Target, an Imm40 family immunity protein from Gammaproteobacteria: MNIPEELKGKEITLGHLHLSEIAWRKIDALKLVGHLQSKGDFILGGDVLKKEVDGYRPNYDSWYLNQEDGDATQSAERARNYINKYPEGDYAFVFVVA

Starting minibinder: MSEKAKEILKLLEEVIEKVKKGKLDVRDKLKEAEEKADDEVALLIAFYIVRLPLYENTPLEAKQYEKQLEEAREKIREFFEKEAQ

The two are predicted to dock like this:
Amino acid sequence: MNIPEELKGKEITLGHLHLSEIAWRKIDALKLVGHLQSKGDFILGGDVLKKEVDGYRPNYDSWYLNQEDGDATQSAERARNYINKYPEGDYAFVFVVA
Amino acid sequence: MSEKAKEILKLLEEVIEKVKKGKLDVRDKLKEAEEKADDEVALLIAFYIVRLPLYENTPLEAKQYEKQLEEAREKIREFFEKEAQ
Repeated sequence: MNIPEELKGKEITLGHLHLSEIAWRKIDALKLVGHLQSKGDFILGGDVLKKEVDGYRPNYDSWYLNQEDGDATQSAERARNYINKYPEGDYAFVFVVA
Repeated sequence: MSEKAKEILKLLEEVIEKVKKGKLDVRDKLKEAEEKADDEVALLIAFYIVRLPLYENTPLEAKQYEKQLEEAREKIREFFEKEAQ
């Protein structure tokens, strides 16, 4: 995934979980959704992490959709709707993009 | 490497082989591996169990899941190899 310049340095790495995945705080995640949408990328879904004393950990909450449900614009709207259910602060999001 | 570690890695190899064939009925085998594992390994396996429904809904993207599982298996192997030192 190509990271837009405004988001460089905002990545949350998950090495403490032995994961190569990149997580994003809500405000940055919403910006990333906009960039993915503008490039026509399809957001298959994502995972939610919650900040705890020892770092971000899986919240065991996620969303998903399939390509039959729409186009890149619809996938971006579903991602926004899911992310916006969470308050700013303690949550981060990992995206799975086609 | 312990027998438990060998069993966990064997279960993951079996999952990966099924996913290579485009078969995603792997939940029970992933749960078995998670239950045998401790702490950080169990959390890592659980992450991919949670992600499984995404690929069940988008099976044409199963190659992505295969690559993710292969990477996870290698990190788990590395964890067990360090434990044995």

All structures and effects on binding described here are computed predictions, not measurements.

In the presence of L43A/F47I/A84K, predicted binding to the target appears greatly diminished. In the starting binder's third helix, L43 rests against target R57 and F47 against target L19, E21 and D47, while A84, in the fourth helix, has no stable partner. The variant cannot be placed reliably on the target. Shrinking two interface side chains is a plausible cause, though the edits are not separated.

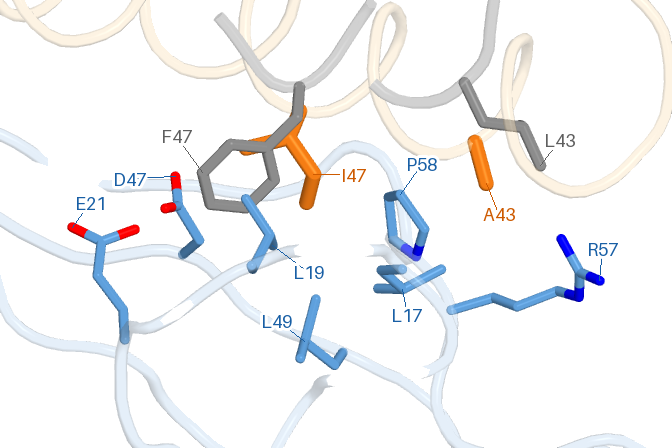
F47I and L43A near target L17, L19, E21, D47 and R57, with old side chains in gray, new ones in orange and target residues in blue. Throughout, dashed lines are the polar contacts of just the one model drawn; only those that persist from model to model count as bonds in the text.

E40T has a predicted consequence for complex formation: a loss. Binder E40, early in the third helix, hydrogen-bonds to target H18, whereas threonine only grazes target H16, L17 and H18. The shorter side chain probably cannot reach far enough to keep the bond.

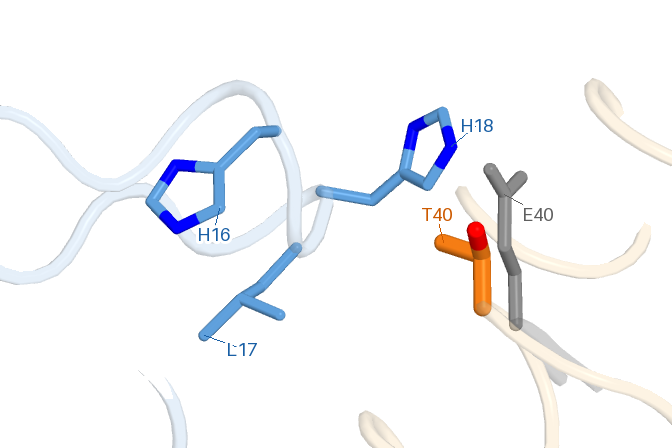
E40T beside target H16, L17 and H18.

For the F47M variant, modelled binding deteriorates sharply. Methionine keeps contact with target L19 and D47 and adds L49 and P58, but loses E21. Binder E71 also gives up its hydrogen bond to target S20. A flexible chain seems a poor substitute for a broad, rigid ring here, even though both are hydrophobic.

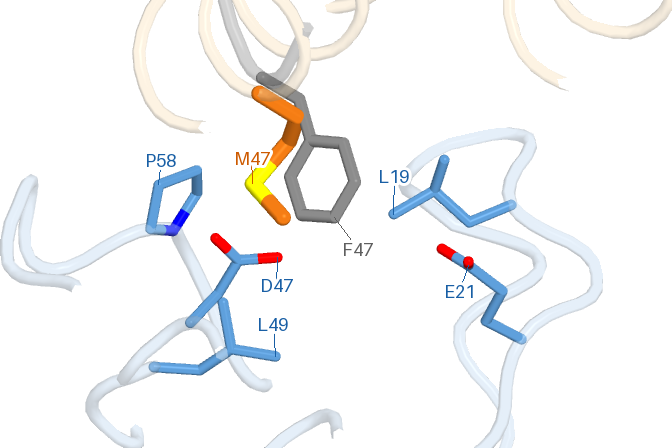
F47M among target L19, E21, D47, L49 and P58.

With E61T, the binder is predicted to hold the target far less firmly. E61 lies in the loop between the binder's third and fourth helices and leans on target L44. The threonine design yields no dependable model of the complex, and that modest contact does not readily explain so large a loss.

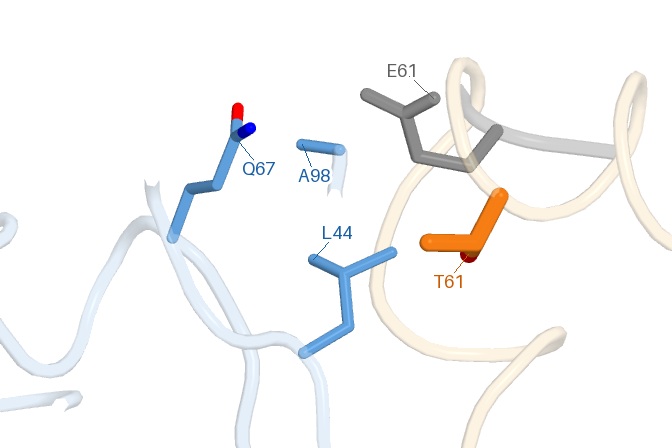
E61T, with the variant laid onto the earlier design's pose, near target L44, Q67 and A98.

If the binder undergoes V50Q, its complex with the target is expected to form much more readily. Valine, in the third helix, simply sits against target Y60. Glutamine hydrogen-bonds to the backbone of target V48, N59, Y60 and D61 and nestles against P58, Y60 and D61, while its own backbone bonds to target S62. Binder F47 also gains contact with target L49. An amide can both donate and accept hydrogen bonds, which likely suits this stretch of available backbone. This design becomes the parent sequence, on which further edits are made.

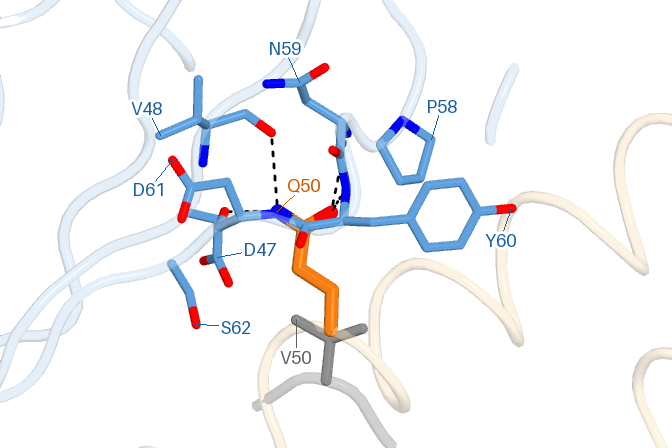
V50Q with target V48, P58, N59, Y60, D61 and S62.

In the presence of R51Q, computed binding appears much weaker. Binder R51, next to the new glutamine, forms salt bridges with target E21 and D47 and lies against D47 and V96. No convincing bound arrangement emerges for the variant. Removing the positive charge probably leaves these acidic residues without a suitable partner.

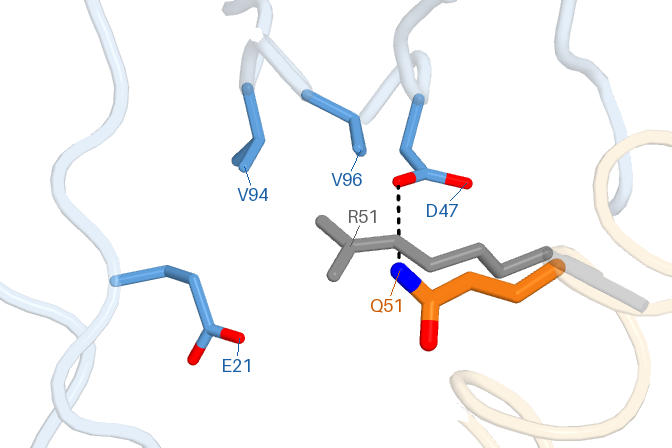
R51Q near target E21, D47, V94 and V96.

The predicted consequence of R51K for complex formation is a large loss. Lysine preserves the salt bridges to target E21 and D47 but no longer touches V96. Binder N57 trades its bond to the target L65 backbone for bonds to Y64 and N66, and binder T58 meets target N66. Charge alone thus seems insufficient: arginine's reach and flat guanidinium group may matter too.

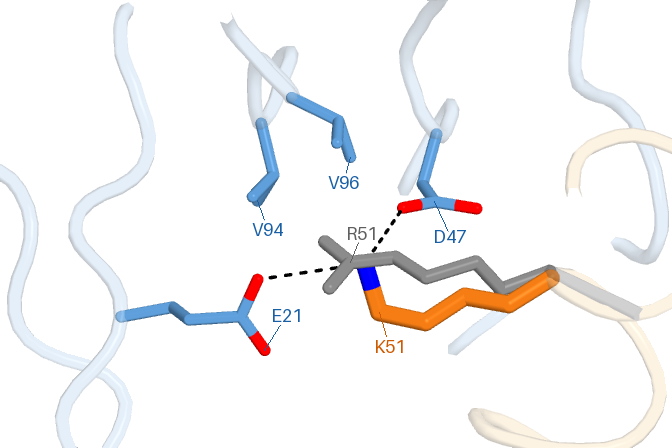
R51K near target E21, D47, V94 and V96.

For the E34W variant, binding is predicted to deteriorate. E34, in the binder's second helix, only brushes target Y60, and tryptophan finds no lasting contact. These marginal contacts explain little, but they show that a larger side chain does not automatically enlarge an interface.

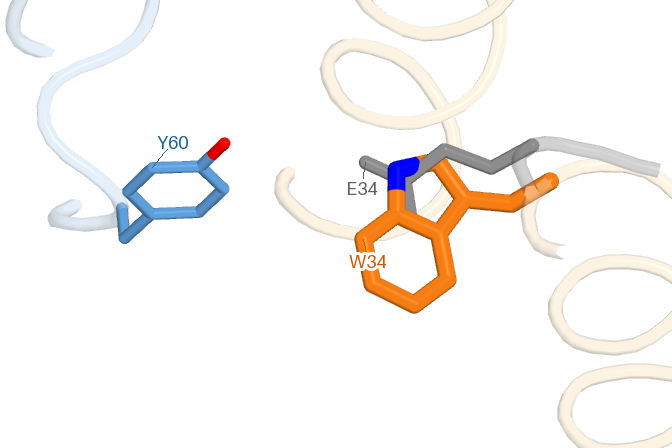
E34W beside target Y60.

With E71F, the modelled binder holds the target much less firmly. In the parent sequence, E71 of the fourth helix now just skims target S20. Phenylalanine settles against that serine, and binder E34 gains a hydrogen bond to target Y60. The added contacts do not account for the loss, although a bulky ring may be ill suited to this small polar neighbor.

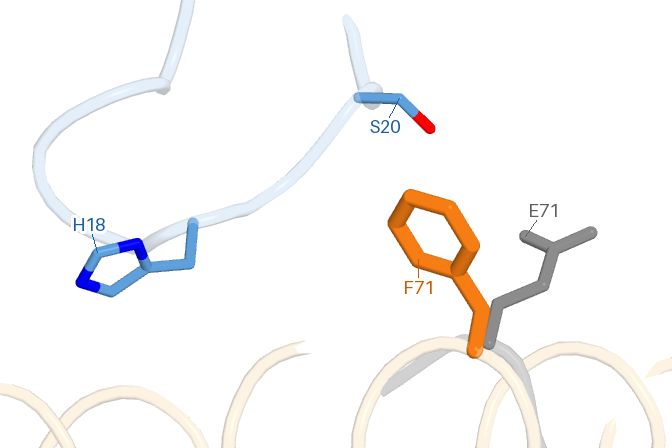
E71F near target H18 and S20.

If the binder undergoes L54I, the complex is predicted to form more readily. Leucine, late in the third helix, contacts target strand residues L44, G45, Y64 and V96. Isoleucine retains them and adds G46, suggesting that its branching fits this surface better. Elsewhere, binder E34 bonds to target Y60, binder Y55 meets target V96 and binder T58 meets target L44, while binder N57 loses its bond to the target L65 backbone. L54I joins V50Q in the parent sequence.

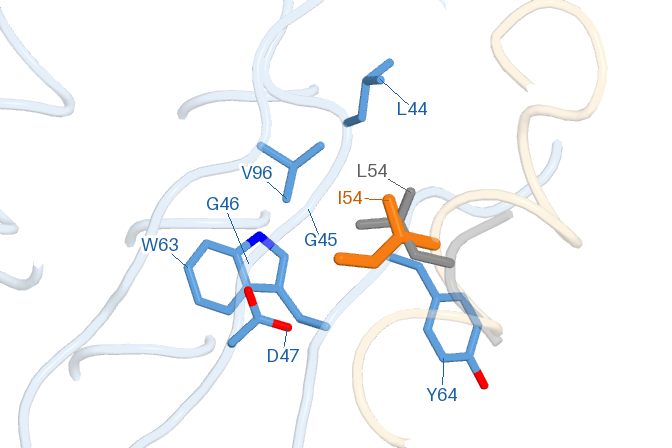
L54I against target L44, G45, G46, Y64 and V96.

In the presence of D39E, predicted binding appears essentially unaffected. Aspartate, early in the binder's third helix, has no consistent target contact. The longer glutamate forms a salt bridge with target R57 but also approaches the negatively charged target D54, so attraction and repulsion may cancel. The parent sequence stays as it is.

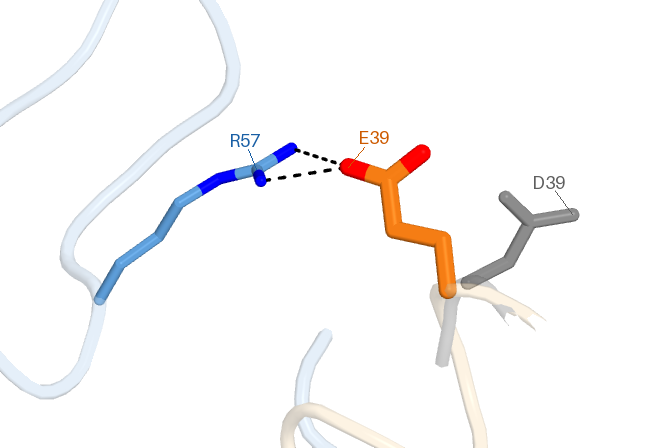
D39E beside target R57.

I54K brings a large predicted loss in complex formation. Binder I54 covers the mostly nonpolar patch of target L44, G45, G46, Y64 and V96, and the lysine design has no trustworthy docked position. The likely problem is the cost of burying a charge on that surface.

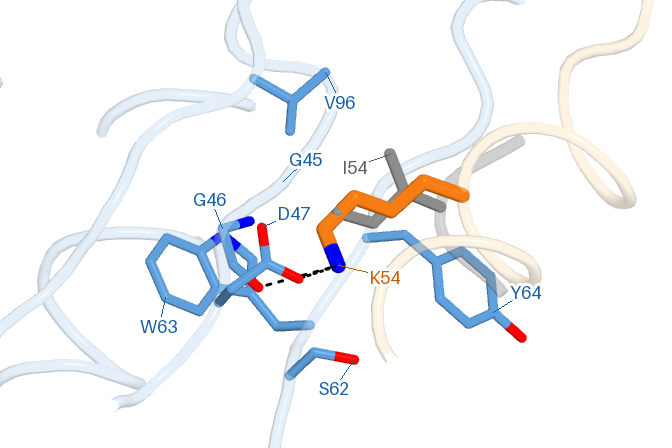
I54K near target G45, G46, D47, Y64 and V96.

For the D39E/T58N/F79V variant, computed binding improves. Binder E39 again pairs with target R57, now without the close approach to D54. In the binder's loop, T58 touches target L44 and L65; asparagine keeps the L44 contact and hydrogen-bonds to the backbone of target L65 and Q67. In the fourth helix, V79 meets target H18, where F79 had no regular contact. The backbone of binder N57 also bonds to target N66, and binder E61 to target Q67. The loop's new bonds are an appealing explanation, but no edit can be credited alone. All three enter the parent sequence.

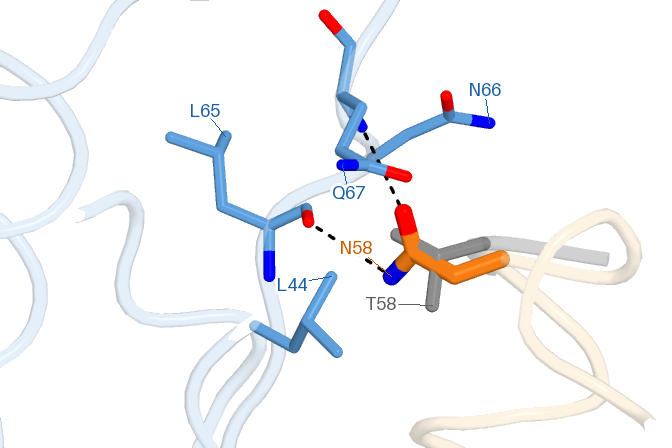
T58N with target L44, L65, N66 and Q67.

With Q50F/I54N/E61V, the binder is expected to hold the target far less firmly. Phenylalanine lacks the amide that binder Q50 offers the target backbone, asparagine puts a polar group where I54 meets target L44, Y64 and V96, and valine cannot reproduce E61's hydrogen bond to target Q67. The complex cannot be modelled with confidence, and any of these changes could contribute.

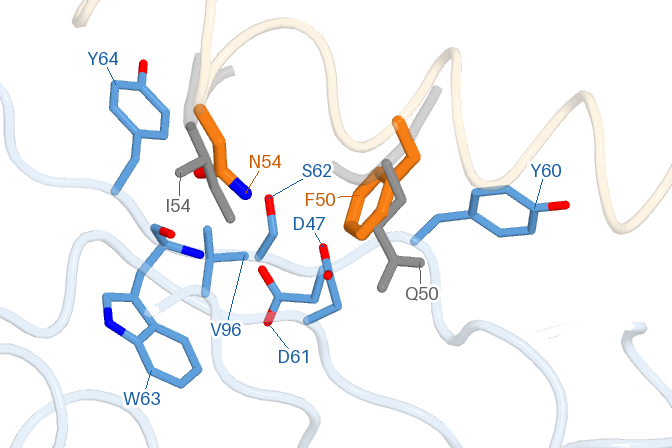
Q50F and I54N near target D47, Y60, D61, S62, Y64 and V96.

If the binder undergoes E71L, the complex is predicted to form about as readily. Glutamate and leucine alike make only glancing contact with target S20. The charge seems dispensable, so the earlier loss with phenylalanine may reflect the ring's size or shape, albeit in a different parent sequence. The edit is not kept.

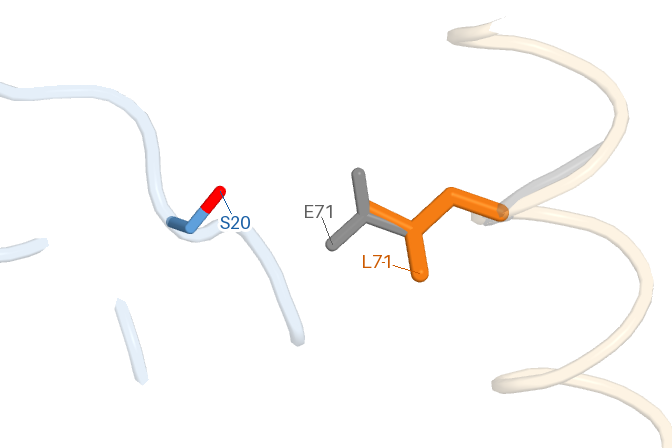
E71L beside target S20.

In the presence of V79H, modelled binding appears about the same. Histidine gives up valine's contact with target H18, and binder E34 loses its hydrogen bond to target Y60. Neither interaction therefore seems essential. The parent sequence retains V79.

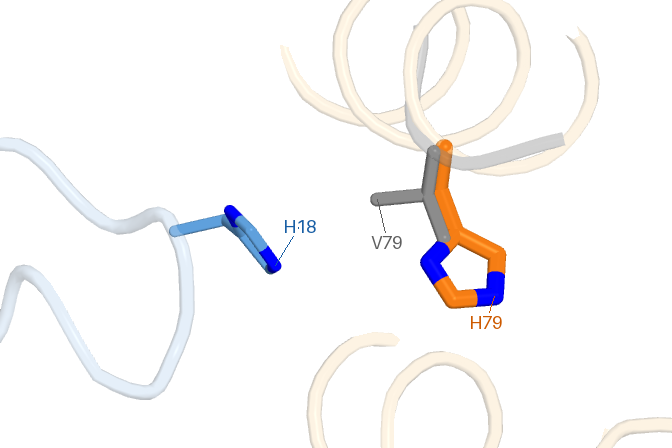
V79H near target H18.

I54V/E71V/V79M makes no appreciable predicted difference to complex formation. Binder V54 keeps target L44, G45, Y64 and V96 but loses G46, binder V71 has no persistent contact, and binder M79 still rests on target H18. A smaller branched residue seems tolerated at position 54, though the edits could offset one another. None is carried forward.

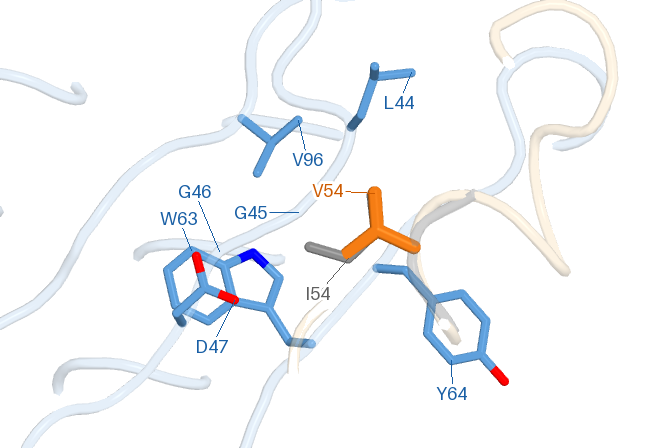
I54V against target L44, G45, G46, Y64 and V96.

For the R51Q variant of the current parent sequence, predicted binding deteriorates. This time a bound structure is obtained: glutamine hydrogen-bonds to target D47, but the salt bridges to E21 and D47 and the contact with V96 disappear. Binder Q50 also engages target D47, while binder Q64 loses its bond to the target V97 backbone. Neutral hydrogen bonds apparently replace arginine only in part. The drop is smaller than before, perhaps because the edits adopted since then help support the complex.

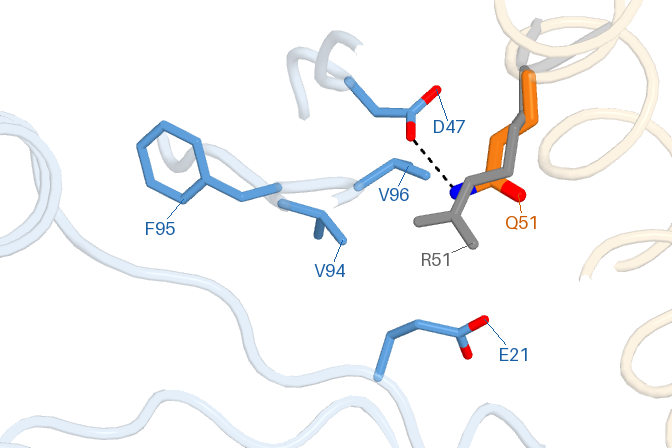
R51Q with target E21, D47, V94, F95 and V96.

With E71D, the binder is predicted to hold the target about as firmly. Shortening the side chain removes its faint contact with target S20, consistent with this position contributing little in the parent sequence, which remains unchanged.

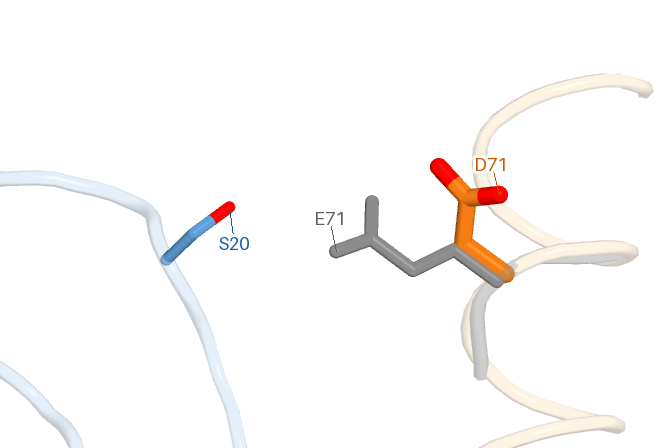
E71D near target S20.

The best design overall carries D39E/V50Q/L54I/T58N/F79V. Its interface is modelled with confidence, and its predicted binding is far better than that of the starting binder.

Final sequence: MSEKAKEILKLLEEVIEKVKKGKLDVRDKLKEAEEKADEEVALLIAFYIQRLPIYENNPLEAKQYEKQLEEAREKIREVFEKEAQ

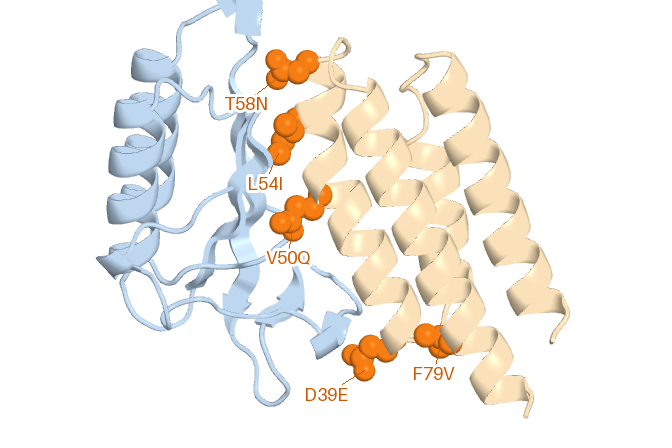
The whole final complex, with the target in pale blue, the binder in pale orange and side chains that differ from the start as orange spheres.

The predictions favor a binder whose third helix carries the interface, with each side chain matched to the surface it faces. They favor glutamine at position 50 to bond with the target backbone at V48 and N59 to D61, and arginine at 51 to pair with target E21 and D47 while reaching V96. Position 47 does best with phenylalanine against target L19, E21 and D47, and position 54 with a branched hydrophobic residue, isoleucine or perhaps valine, over target L44, Y64 and V96. Around this core, they favor glutamate at 40 for target H18 and at 61 near target L44 and Q67. Binder E39, N58 and V79 are favored as a set, with N58 adding further bonds to the target backbone.

The changes to avoid, by the same predictions, are lysine or glutamine at binder position 51, lysine at 54, methionine at 47, threonine at 40 or 61, and bulky aromatic residues at the peripheral positions 34 and 71. Otherwise, positions 71 and 79 appear to accept varied side chains with little effect.